# Nanobody replacements against a Chryseobacterium DUF6705 protein

The target is a DUF6705 family protein from Chryseobacterium, possibly just one domain of it.

Target sequence: MKNLFLIIVTLLSFSCKAQEYPLNTDPSEIPNNAYLKDMNNELDKYVGLWKGSWDGKTLYLQFKKIKHYLSVPGGTHSYYSDLIFGER

Starting nanobody (VHH): DVQLVESGGGVVQPGGSLRLSCVASGYIFSIYLIGWYRQAPGKEREKVAHINFYGLILYADSAKGRFTISRDESKNTVYLQMNSLRPEDTAAYYCRALDFFTLEQYWGQGTLVTVSS

Computed backbone of the complex, before any changes:
């Protein structure tokens, strides 16, 4: 009984895993619920505090890597992606 | 809305080069994936290359080693440098901007490339 239950749970967990694609993939060409993953950590170089100037003023931005962000364009197609998000 | 205008098409001999330009009316590098597609007469439109807003690039197999996509943010322009052109590269070339989050897409009018002797 326990071993059969563990096999069933393992199979269900395995079948629920989203298909992963490289971050350079076109999100209009991937299956529903697929994951555009930063497999090679291409985004890591953007993470941190950045200083710039605009119209003579100093601007500071904190960039963070967000993993597995859900996007649902139009409510009928969804996919996940790694992103860089800027905040003040 | 984003408007896209392609230019740089023309007639060249096999082995020649062309540089296509796609100029956008709105800033396209913060949330858009920009791509080049082509359609030869009687064939389906196919991807040639794209560059996403992080600057990560993908080439179709037919373009690898011969074509280079690049961008100039100061001019709001994406380029396709086409080298070692072949007769089978003859097509109308289209620029596409894809909103990464909404998947809305915008197309230019196209520019014609003819590779013939």
């Amino acid at each position: 009984m326990k071993n059969l239950f563990l096999i069933i749970v393992t199979l269900l967990s395995f079948s629920c895993k989203a298909q992963e694609y490289p971050l350079n993939t076109d999100p209009s060409e991937i299956p529903n619920n697929a994951y555009l993953k930063d497999m090679n950590n291409e985004l890591d170089k953007y993470v941190g505090l950045w200083k710039g100037s605009w119209d003579g003023k100093t601007l500071y931005l904190q960039f963070k890597k967000i993993k597995h962000y859900l996007s649902v364009p139009g409510g009928t197609h969804s996919y996940y992606s790694d992103l860089i998000f800027g905040e003040r | 809305d984003v408007q896209l205008v392609e230019s740089g098409g023309g007639v060249v001999q096999p082995g020649g080069s062309l540089r296509l330009s796609c100029v956008a009316s709105g800033y396209i590098f913060s949330i858009y994936l920009i791509g080049w597609y082509r359609q030869a007469p009687g064939k389906e439109r196919e991807k040639v290359a794209h560059i996403n807003f992080y600057g990560l690039i993908l080439y179709a197999d037919s373009a690898k080693g011969r074509f280079t996509i690049s961008r100039d943010e100061s001019k709001n322009t994406v380029y396709l440098q086409m080298n070692s052109l072949r007769p089978e590269d003859t097509a109308a070339y289209y620029c596409r901007a894809l909103d990464f989050f909404t998947l809305e897409q915008y197309w230019g009018q196209g520019t014609l490339v003819t590779v013939s002797s």

Numbering is sequential along each chain, not by an antibody scheme. The site on the target includes a stretch from L23 to E29, a patch around L43, Y46 and I84, and a loop carrying P73, G74 and H77, followed by Y79.

All structures and binding outcomes here are computed, and none has been measured. Each mutant is made from the incumbent, the best design so far, and compared with it.

## 1. L to F at position 103

The binder's L103, in CDR3, rests against target P27, P73 and H77. Predicted binding is stronger, and this mutant becomes the incumbent.

F103 keeps those partners and adds target S28 and Y79, probably because a broad ring covers this proline-rich, aromatic surface better. Elsewhere, binder Y37 gains a hydrogen bond to target E29, while binder F100 loses its contacts with target P27 and L36 and its backbone bond to Y79.

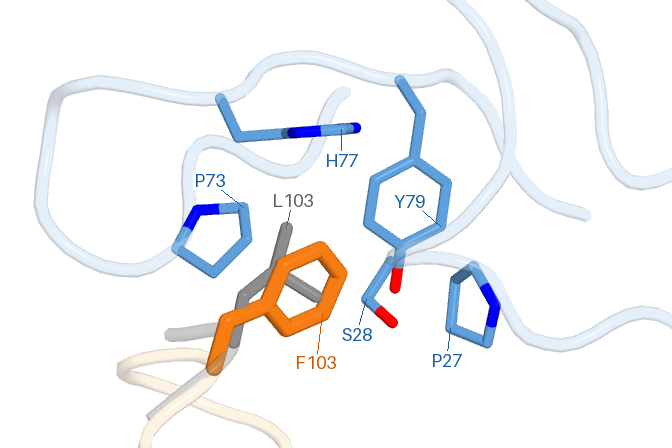
L to F at position 103, with the old side chain gray, the new one orange, and target P27, S28, P73, H77 and Y79 blue. The close-ups each come from a single predicted structure, whose polar contacts are dashed; a bond that most other predictions lack is treated as absent in the text.

## 2. I to L at position 57, F to L at position 103

In CDR2, I57 hydrogen-bonds through its backbone to target N24, while F103 spans target P27, S28, P73, H77 and Y79. The pair makes predicted binding much weaker.

L57 keeps the backbone bond, but L103 misses target S28, and nearby CDR2 residues shift from target L23 toward N24. Undoing the earlier gain likely explains part of the drop, and L57 may add to it.

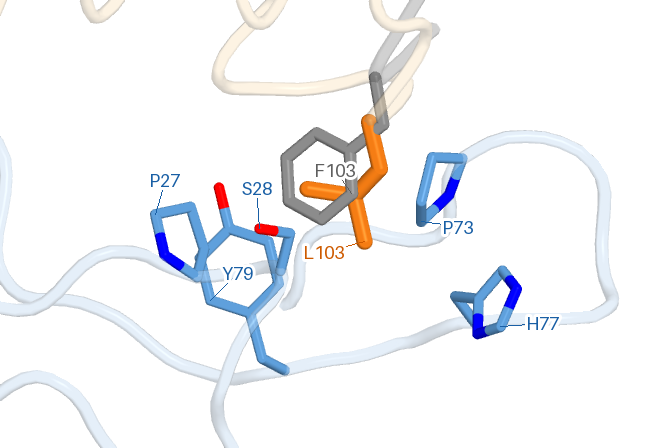
F to L at position 103, beside target P27, S28, P73, H77 and Y79.

## 3. L to F at position 33, T to A at position 102

CDR1's L33 lies against target D26, and CDR3's T102 only grazes target P73 and G74. Predicted binding weakens.

F33 also reaches target P27 and A102 remains peripheral, but binder Y37 loses its bond to target E29. The ring may crowd this area, though neither replacement is isolated.

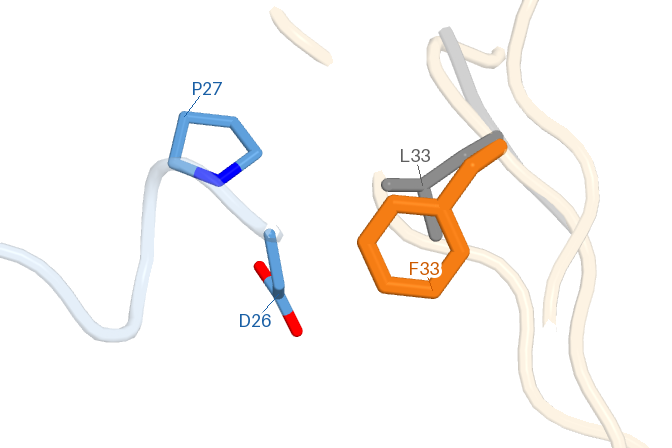
L to F at position 33, near target D26 and P27.

## 4. L to H at position 58, L to A at position 98

L58 in CDR2 touches target N24, and L98 in CDR3 covers target P27 and S28. This mutant has weaker predicted binding.

H58 hardly reaches the target, and A98 makes no consistent contact. Lost nonpolar cover over target P27 is a plausible cause, but H58 could contribute.

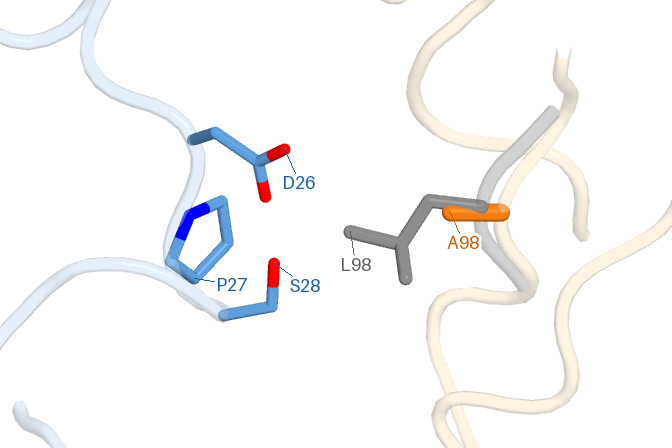
L to A at position 98, with target D26, P27 and S28.

## 5. L to W at position 33

L33 sits against target D26, which forms salt bridges with binder K47 and R96. With tryptophan, predicted binding falls sharply.

The complex cannot be modelled reliably. The large indole probably does not fit beside this charged cluster.

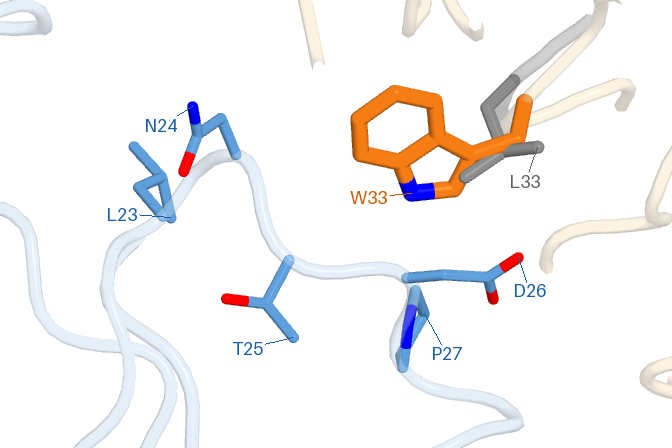
L to W at position 33, alongside target L23 through P27.

## 6. L to F at position 56, F to K at position 101

CDR2's L56 contacts target L23, N24 and E42, while CDR3's F101 forms a backbone-to-backbone hydrogen bond with target G74. Predicted binding is essentially unchanged, so the incumbent stays.

F56 keeps leucine's partners and adds target L43. K101 preserves the bond, which needs no particular side chain. Both seem tolerated, although opposing effects could cancel.

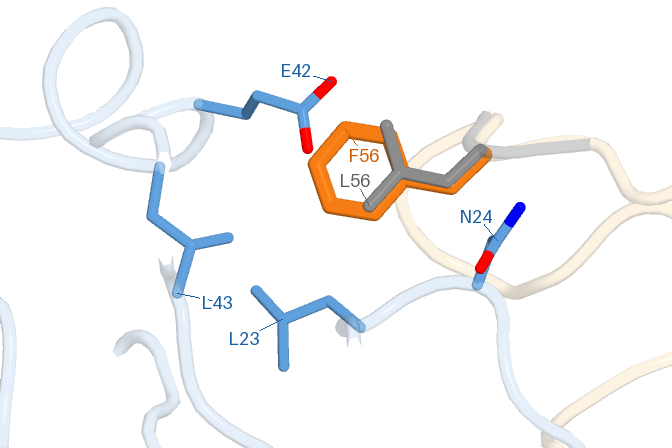
L to F at position 56, among target L23, N24, E42 and L43.

## 7. F to I at position 53, G to D at position 55

Neither of these CDR2 residues touches the target consistently. Together, the replacements give stronger predicted binding, and both carry forward in the new incumbent.

I53 still has no stable contact, and D55 just brushes target Y46, so contacts do not explain the gain. The loop may hold binder Y54 more favorably, but neither replacement can take sole credit.

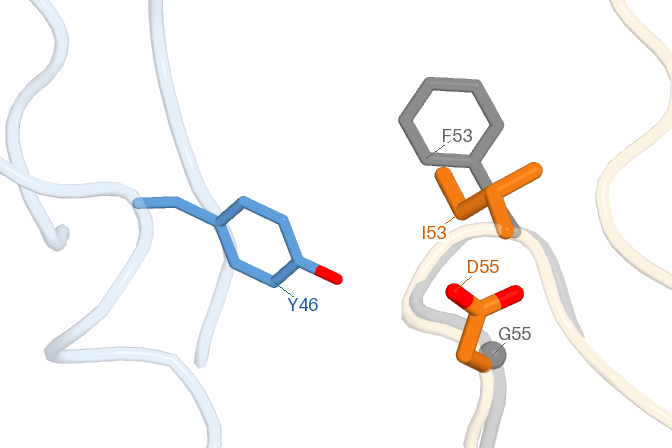
G to D at position 55 and F to I at position 53, with target Y46.

## 8. Y to G at position 54

Y54 nestles against target L43, Y46 and I84, with hydrogen bonds from its own backbone to Y46 and to the backbone of I84. Predicted binding is far weaker.

No dependable pose emerges. Glycine removes the whole side chain and may loosen the loop, suggesting that this tyrosine is an anchor.

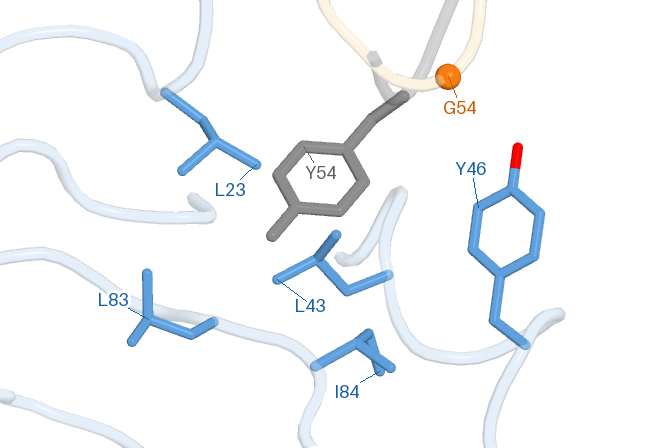
Y to G at position 54, facing target L23, L43, Y46, L83 and I84.

## 9. Y to G at position 54, T to V at position 102

Y54 occupies the target's L43, Y46 and I84 patch, while T102 skims target P73 and G74. The result is much weaker predicted binding.

Again the placement is uncertain. G54 alone is enough to do this, so we learn only that V102 does not rescue it.

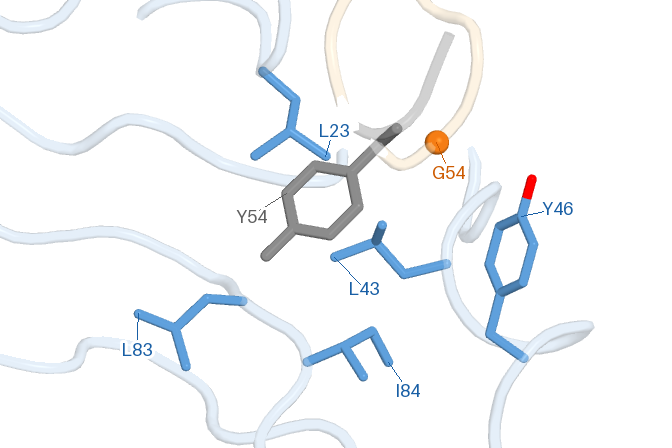
Y to G at position 54, shown with target L23, L43, Y46, L83 and I84.

## 10. L to P at position 56, L to V at position 98

L56 meets target L23, N24 and E42, and L98 meets target P27 and S28. Predicted binding drops steeply.

There is no trustworthy pose to inspect. Proline could distort CDR2 next to the backbone bond made by binder I57, and valine could be too short to cover target P27.

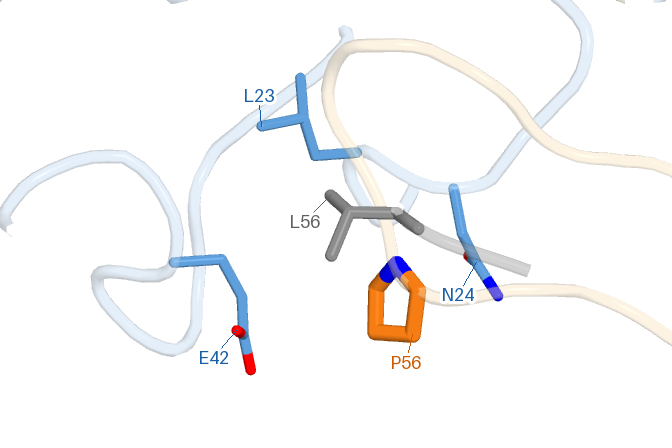
L to P at position 56, laid onto the incumbent's pose near target L23, N24 and E42.

## 11. F to T at position 103

F103 links target P27 and S28 with P73, H77 and Y79. Threonine weakens predicted binding.

T103 touches only target P73. A small polar side chain apparently cannot span both parts of the site.

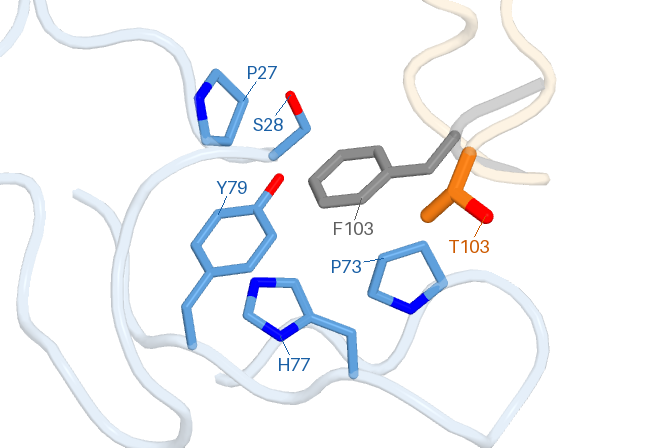
F to T at position 103, against target P27, S28, P73, H77 and Y79.

## 12. L to A at position 33, F to Y at position 103

L33 contacts target D26, and F103 lies across the surface from target P27 to Y79. Predicted binding comes out far weaker.

A33 loses regular contact, while Y103 keeps the ring's partners and hydrogen-bonds to the backbone of target P27. A gap at position 33, the cost of burying a hydroxyl, or both could be responsible.

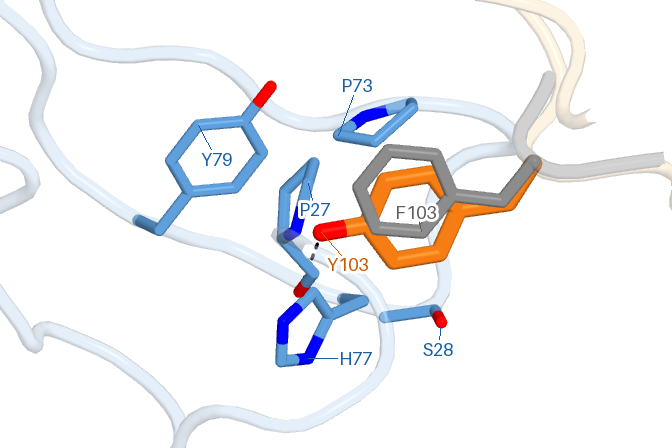
F to Y at position 103, surrounded by target P27, S28, P73, H77 and Y79.

## 13. L to D at position 56, F to L at position 100

L56 lies along target L23, N24 and E42, while CDR3's F100 only skirts target S71, P73, Y79 and L83. There is a large loss in predicted binding.

D56 keeps only target N24 and brings a negative charge close to E42, while L100 settles on target P27. Repulsion and lost nonpolar contact make the aspartate the likelier cause.

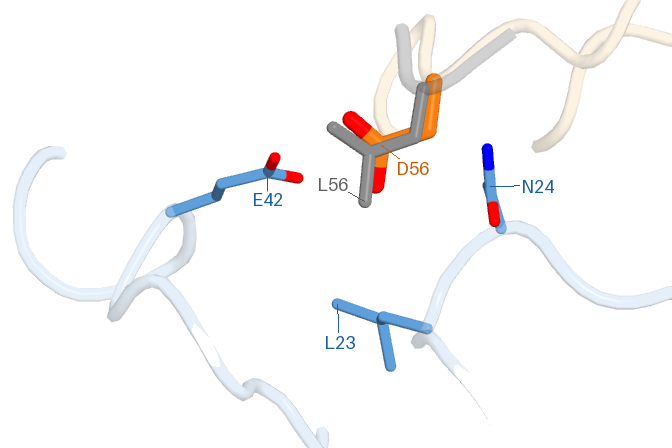
L to D at position 56, near target L23, N24 and E42.

## 14. L to Y at position 58

L58 leans on target N24. Predicted binding stays about level, and the incumbent remains.

Y58 makes only glancing contact there, which suggests that leucine's contact matters little. It also points toward A98 as the larger problem in mutant 4.

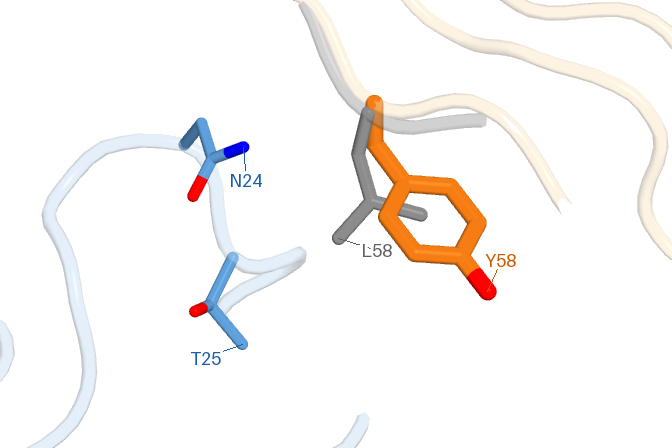
L to Y at position 58, beside target N24 and T25.

## 15. L to Y at position 56, F to Y at position 103

L56 touches target L23, N24 and E42, and F103 covers target P27, S28, P73, H77 and Y79. With both tyrosines, predicted binding is much weaker.

Y56 loses target E42. Y103 keeps its packing and hydrogen-bonds to target H77 and the backbones of P27 and S28. Those bonds may not repay the cost of stripping water from the hydroxyl, but Y103 is never tested alone.

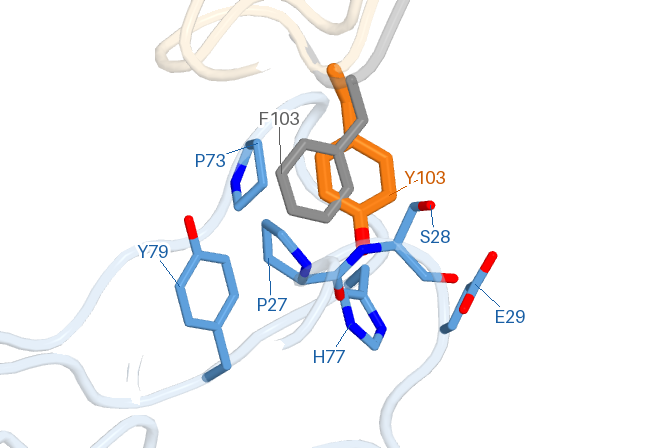
F to Y at position 103, with target P27, S28, E29, P73, H77 and Y79.

## 16. L to F at position 58, F to L at position 100

L58 contacts target N24, and F100 lightly touches target S71, P73, Y79 and L83. Predicted binding hardly changes, leaving the incumbent in place.

F58 only grazes target N24, and L100 picks up target P27 as binder Y32 loses it. The apparent tolerance of L100 further implicates D56 in mutant 13.

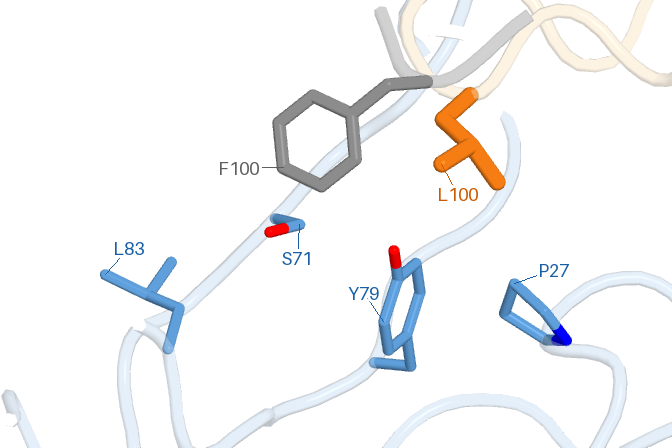
F to L at position 100, near target P27, S71, Y79 and L83.

## 17. L to F at position 98, F to M at position 103

Both L98 and F103 touch target P27 and S28, with F103 extending to P73, H77 and Y79. Predicted binding weakens greatly.

F98 keeps leucine's contacts, but M103 retains only target P73 and H77. Losing the ring's reach probably hurts, and crowding by F98 may too.

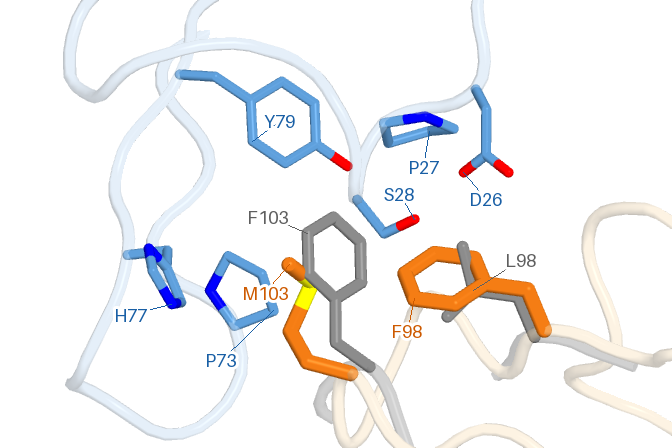
L to F at position 98 and F to M at position 103, with target D26, P27, S28, P73, H77 and Y79.

## What this target wants

The best design is mutant 7, carrying F to I at position 53, G to D at position 55 and L to F at position 103. Its predicted binding is far stronger than the starting nanobody's, with moderate confidence in the modelled interface.

Final sequence: DVQLVESGGGVVQPGGSLRLSCVASGYIFSIYLIGWYRQAPGKEREKVAHINIYDLILYADSAKGRFTISRDESKNTVYLQMNSLRPEDTAAYYCRALDFFTFEQYWGQGTLVTVSS

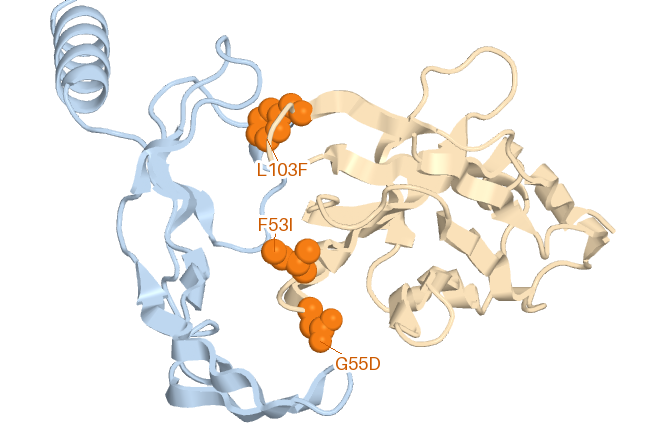
The final complex, with the target pale blue, the binder pale orange and side chains that differ from the start as orange spheres.

The predictions favor two aromatic anchors on the binder: Y54 on target L43, Y46 and I84, and F103 bridging target P27 to P73, H77 and Y79. They also favor medium-sized leucines at 33 and 98, leucine or possibly phenylalanine at 56, and I53 with D55 as a pair. Binder positions 58, 100 and 101 look more forgiving.

Around these, binder K47 and R96 form salt bridges with target D26, K47 and Y37 engage target E29, and H50, N52 and I57 hydrogen-bond to target L23 or N24. These interactions persist in the final model, though their importance is not tested separately.

The clearest things to avoid are glycine at binder position 54, tryptophan at 33 and smaller side chains at 103. Paired replacements also cast doubt on aspartate, proline or tyrosine at 56, tyrosine at 103, and shrinking or enlarging either leucine at 33 and 98.